Engineer: The target is a putative acetyltransferase from Vibrio: MDTVITTLNDSDKDNVFDLLTDPGVMRFLGPRRALTLAEAEEWFESAQFEKDRFPFRCAKSGELVGFCGMKIIEGKRDFGYFIRKKFWGKGLAKQMCQLALSQLSRRYDLSTFHIFIAENNIASQKVAQSLGWVKQKPYQNDHESGHLYQIVQE

The starting binder is a nanobody: QVQLQESGGGLVQAGGSLRLSCAASGRTFSIYAMGWFRQAPGKEREFVAAIGRKGGSTKYVDSVKGRFTISRDNSKNTVYLEMNSLKPEDTAVYYCGALDDIFLDSSKAGNYQYWGQGTQVTVSS

What does the site look like?

Analyst: The target's helices supply M26, W43, S46, F49 and the acidic E39, E42 and E45. Its strands add R53, K71, I72, I73 and F82, and its loops include L29, G30, P31, L35, E74 and D142. The binder meets them mostly through CDR3, with help from CDR1 and CDR2. Numbering is sequential along each chain, without an antibody scheme. All structures and binding effects here come from computation, not measurement.

Engineer: Call the best design so far the template, and compare each variant with it. What does D100E do in CDR3?

Analyst: The binder's D100 forms a salt bridge with target K71 and a backbone hydrogen bond to S46, close to the like-charged E50. The variant is far inferior by the score, with no reliable binding pose. Since the charge is unchanged, the extra length probably misplaces it between K71 and E50.

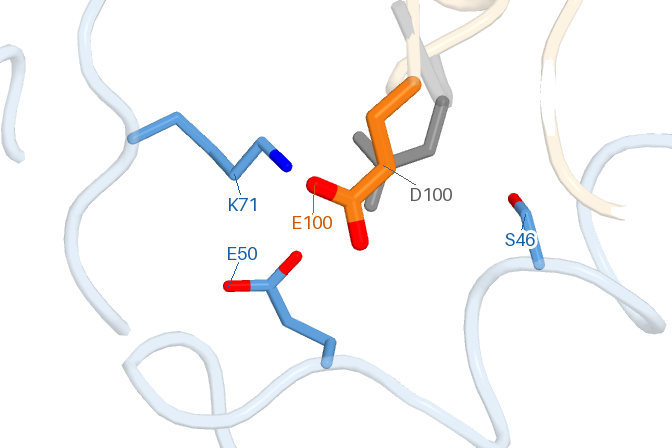
D100E beside target S46, E50 and K71, with the old side chain in gray, the new one in orange and target residues in blue. The close-ups each come from a single predicted structure, whose polar contacts are dashed; some don't hold up in repeat predictions, and the text doesn't count them.

Engineer: What about R27M+D100Y?

Analyst: R27, in CDR1, only grazes target F49, while D100 has the contacts just described. Predicted affinity is much lower, and the complex is uncertain. Tyrosine adds bulk and cannot make the salt bridge to K71, but the two mutations' effects can't be separated.

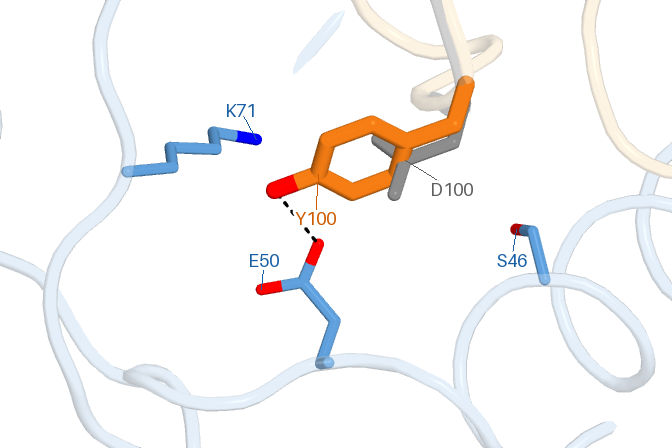
D100Y with target S46, E50 and K71.

Engineer: And F103R, further along CDR3?

Analyst: F103 lies against a hydrophobic patch made of target L20, M26, G30, P31, L35, W43 and F82. The variant underperforms badly in silico and finds no convincing pose. Burying a charge among nonpolar groups is the likely cost.

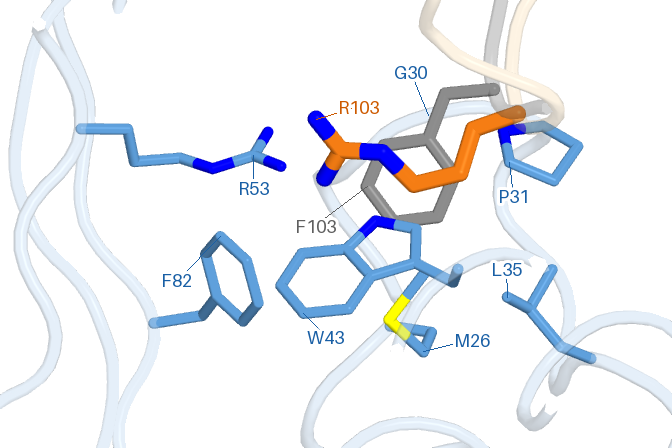
F103R among target M26, L35, W43, R53 and F82.

Engineer: How does D101G fare?

Analyst: The binder's D101 pairs with the target's R53 in a salt bridge and rests against K71. By the score, this variant is far inferior, and its placement is unresolved. Glycine removes the acid from a basic spot and may also loosen the loop.

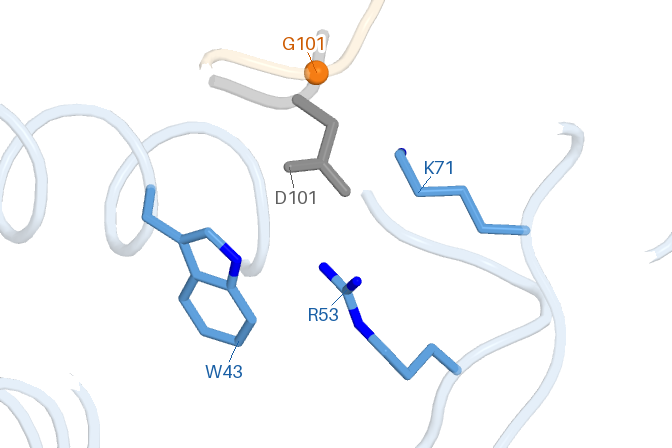
D101G near target W43, R53 and K71.

Engineer: What happens with F103L?

Analyst: This replaces the ring in the hydrophobic patch around target W43. Predicted affinity is higher, so the variant becomes the template. L103 touches just L35 and W43, and the binder's neighboring L104 gains contact with target K71. A smaller nonpolar side chain may let the loop settle more comfortably, even though it covers less of the patch.

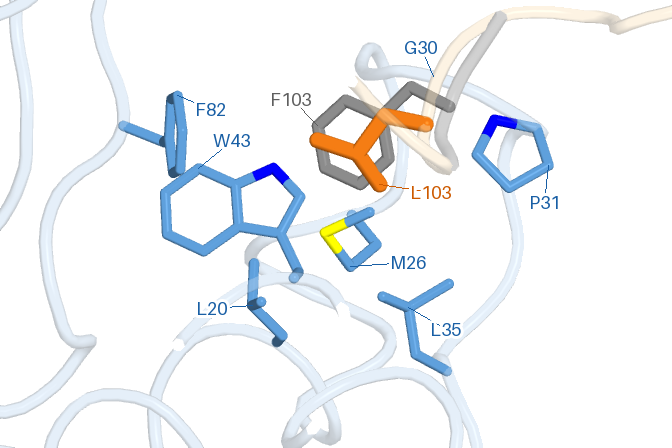
F103L with target L20, M26, L35, W43 and F82.

Engineer: What does G110Y do on that template?

Analyst: In the starting design, G110 of CDR3 makes backbone-to-backbone hydrogen bonds with target E74 and G75. The variant underperforms heavily in silico, without a dependable pose. A large, rigid ring may not fit where the two backbones come so close.

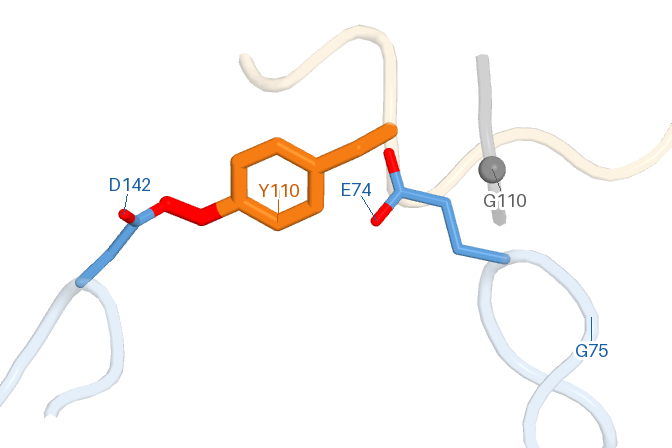
G110Y beside target E74, G75 and D142.

Engineer: Over in CDR2, what about K54H?

Analyst: The binder's K54 just brushes target E45. Predicted affinity is essentially unchanged, and the template stays. H54 lightly touches E42 and E45, so in this setting neither residue seems to contribute much.

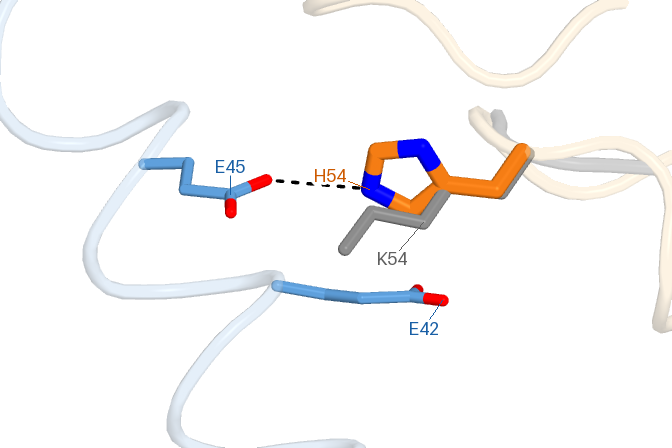
K54H near target E42 and E45.

Engineer: And K108Y in CDR3?

Analyst: K108 forms a salt bridge with target D142. The variant is far inferior by the score, with no trustworthy arrangement of the chains. Tyrosine has no positive charge to offer the acidic loops carrying D142 and E74, which plausibly explains the loss.

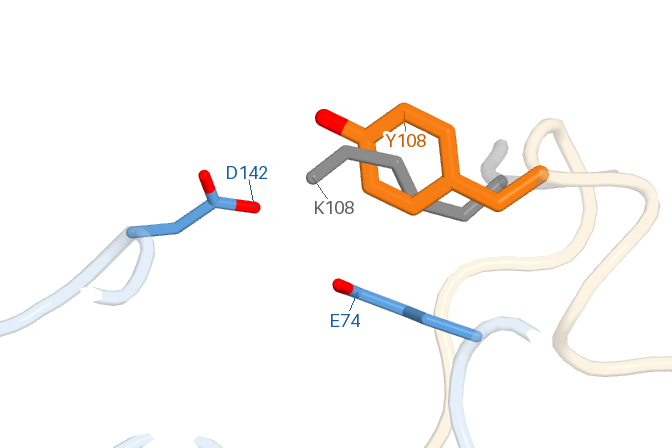
K108Y with target E74 and D142.

Engineer: What does R53P do, at the binder's own position 53?

Analyst: That CDR2 arginine lies against target E42 and E45 and forms a salt bridge with E45. The variant outperforms the template by a wide margin in silico and replaces it. P53 keeps contact with E42. Elsewhere, the binder's I31 reaches E45 and its K54 meets E42, while I102 leaves E42 and D105 comes near the like-charged D142. Proline may stiffen CDR2 and let its neighbors approach the target helix, outweighing the lost salt bridge.

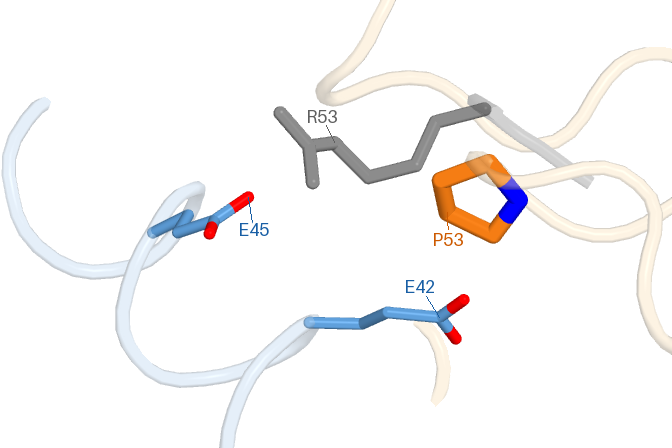
The binder's R53P against target E42 and E45.

Engineer: From there, what about P53Y+D101W?

Analyst: P53 rests on target E42. D101 now hydrogen bonds to target W43, besides pairing with the target's R53 and touching K71. Predicted affinity is far lower, and no pose is well supported. Two compact residues become bulky aromatics and a salt bridge is forfeited, so either mutation could be responsible.

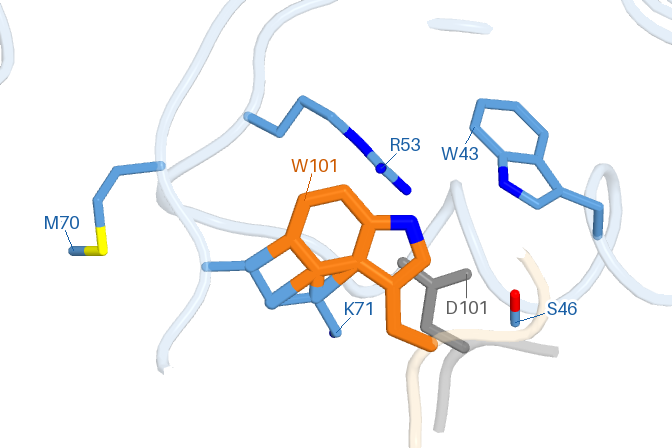
D101W with target W43, S46, R53 and K71.

Engineer: How does L103M compare?

Analyst: In this template L103 touches target L29, L35 and W43. The two designs are about level by the score, so leucine stays. Methionine contacts M26, L29, G30, P31, W43 and F82. It apparently suits the patch as another nonpolar, nonaromatic side chain, but its wider reach brings no predicted gain.

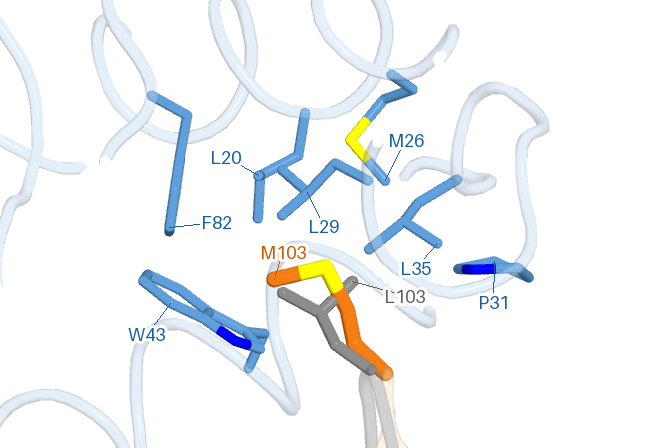
L103M among target M26, L29, P31, L35, W43 and F82.

Engineer: And A33P in CDR1?

Analyst: A33 has no consistent contact with the target. The variant underperforms in silico and is dropped. P33 has no consistent contact either, but the interface shifts. The binder's Q113 meets target I72, D105 moves away from D142, D100 loses its hydrogen bond to S46, and L104 leaves K71. The effect looks indirect, perhaps through the way CDR1 supports CDR3.

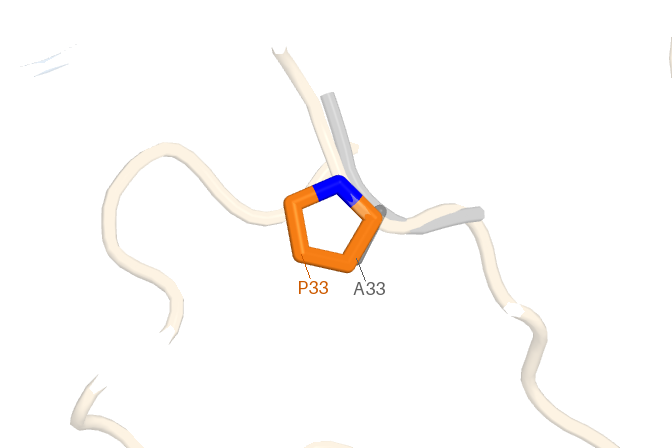
A33P, with no target residue close enough to be drawn.

Engineer: What happens with L103P?

Analyst: Again the starting point is leucine against target L29, L35 and W43. Predicted affinity is much lower, and the docking is uncertain. Proline probably reaches too little of the patch and may distort the CDR3 backbone.

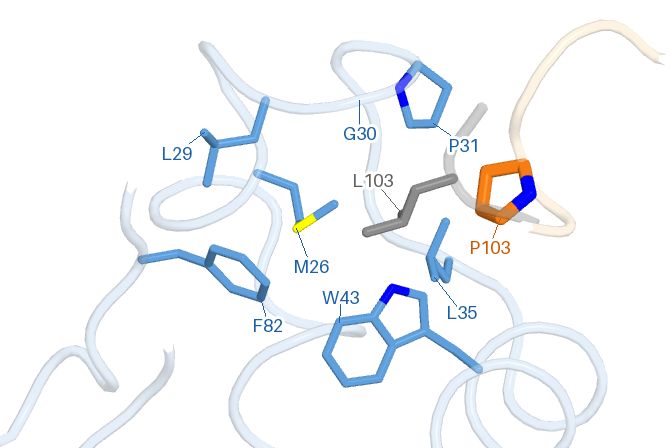
L103P with target M26, L29, L35, W43 and F82.

Engineer: What about D100S+D101E?

Analyst: D100 engages target S46 and K71, while D101 engages target W43, R53 and K71. This variant is far inferior by the score and lacks a credible pose. One charge disappears and the other moves outward. Their shares are unknown, but the result fits a need for short acids at both positions.

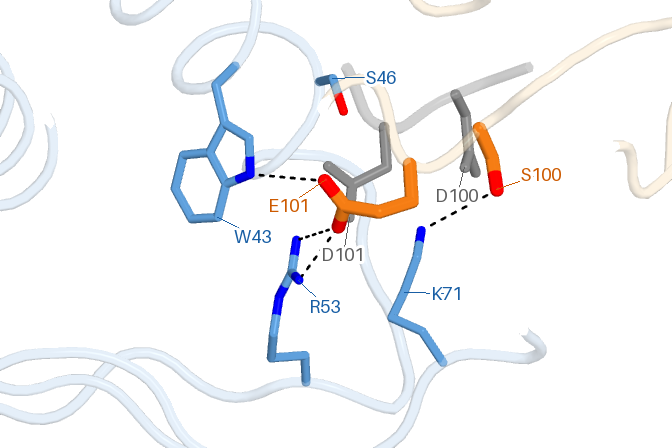
D100S+D101E near target W43, S46, R53 and K71.

Engineer: And K54H+G110L?

Analyst: In the current template, K54 lies against target E42, makes a backbone hydrogen bond to it, and forms a salt bridge with E45. G110 only skims target I72, E74 and G75. The variant outperforms the template in silico, and both mutations carry forward. H54 keeps the E42 contacts and hydrogen bonds to E45, while L110 rests on E74.

Leucine may fit where tyrosine did not because it is smaller, or because this part of the interface has shifted. K54H alone made little difference, but that was before R53P, so neither mutation can take the credit.

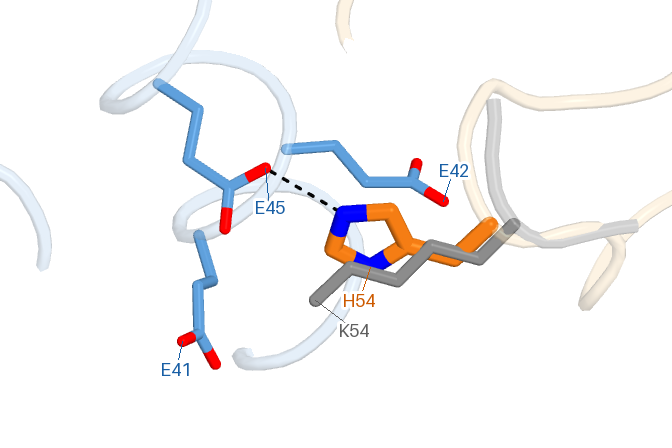
K54H beside target E41, E42 and E45.

Engineer: What does L103M do in this background?

Analyst: Here L103 touches target L35 and W43. Predicted affinity is about the same, and the template holds. M103 reaches L20, G30, P31, W43 and F82, and the binder's I102 regains E42. Once more, broader contact gives no computed advantage.

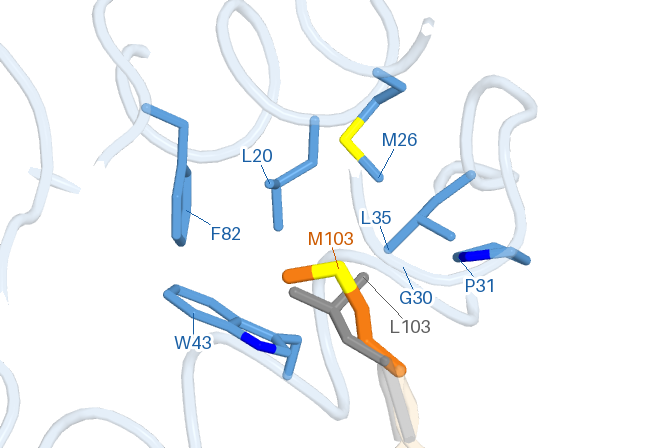
L103M among target L20, G30, P31, W43 and F82.

Engineer: How about I102F in CDR3?

Analyst: I102 sits against target E39 and W43. The variant is far inferior by the score. F102 keeps both contacts and adds E42, so the contacts don't explain the drop. The ring may strain the fit against the helix.

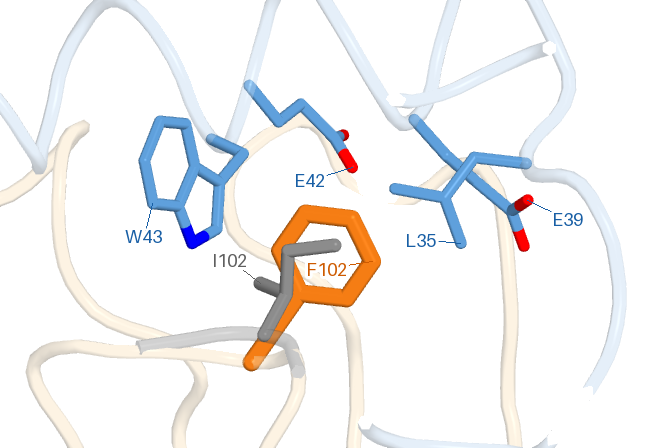
I102F with target L35, E39, E42 and W43.

Engineer: Which design comes out best overall?

Analyst: It is R53P+K54H+F103L+G110L, with a confidently modelled interface and much higher predicted affinity than the start: QVQLQESGGGLVQAGGSLRLSCAASGRTFSIYAMGWFRQAPGKEREFVAAIGPHGGSTKYVDSVKGRFTISRDNSKNTVYLEMNSLKPEDTAVYYCGALDDILLDSSKALNYQYWGQGTQVTVSS

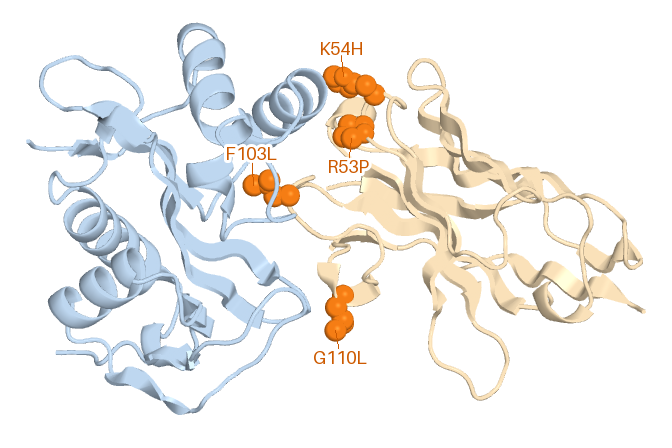
The whole final complex, with the target in pale blue, the binder in pale orange and side chains that differ from the start as orange spheres.

Engineer: So what does this target want from a binder?

Analyst: The predictions favor a CDR3 that combines precisely placed charges with moderately sized nonpolar side chains. They favor aspartate at binder positions 100 and 101, facing target K71 and R53, and lysine at 108, facing D142. Against the surface around target W43, they favor isoleucine at 102 and leucine or methionine at 103. The binder's L104, touching target K71 and I73, and N111, hydrogen bonded to the E74 backbone, also belong to the interface, though neither is varied.

Along the target helix bearing E42, E45 and F49, the binder's I31 provides contact, and proline is favored over arginine at 53. Histidine at 54 and leucine at 110 are favored as a pair.

The predictions argue against lengthening or removing the two acids, putting arginine or proline at 103, and putting proline at 33. They also disfavor aromatic rings at 102, 108 and 110. At 102 and 103 in particular, touching more of the target does not by itself raise predicted affinity.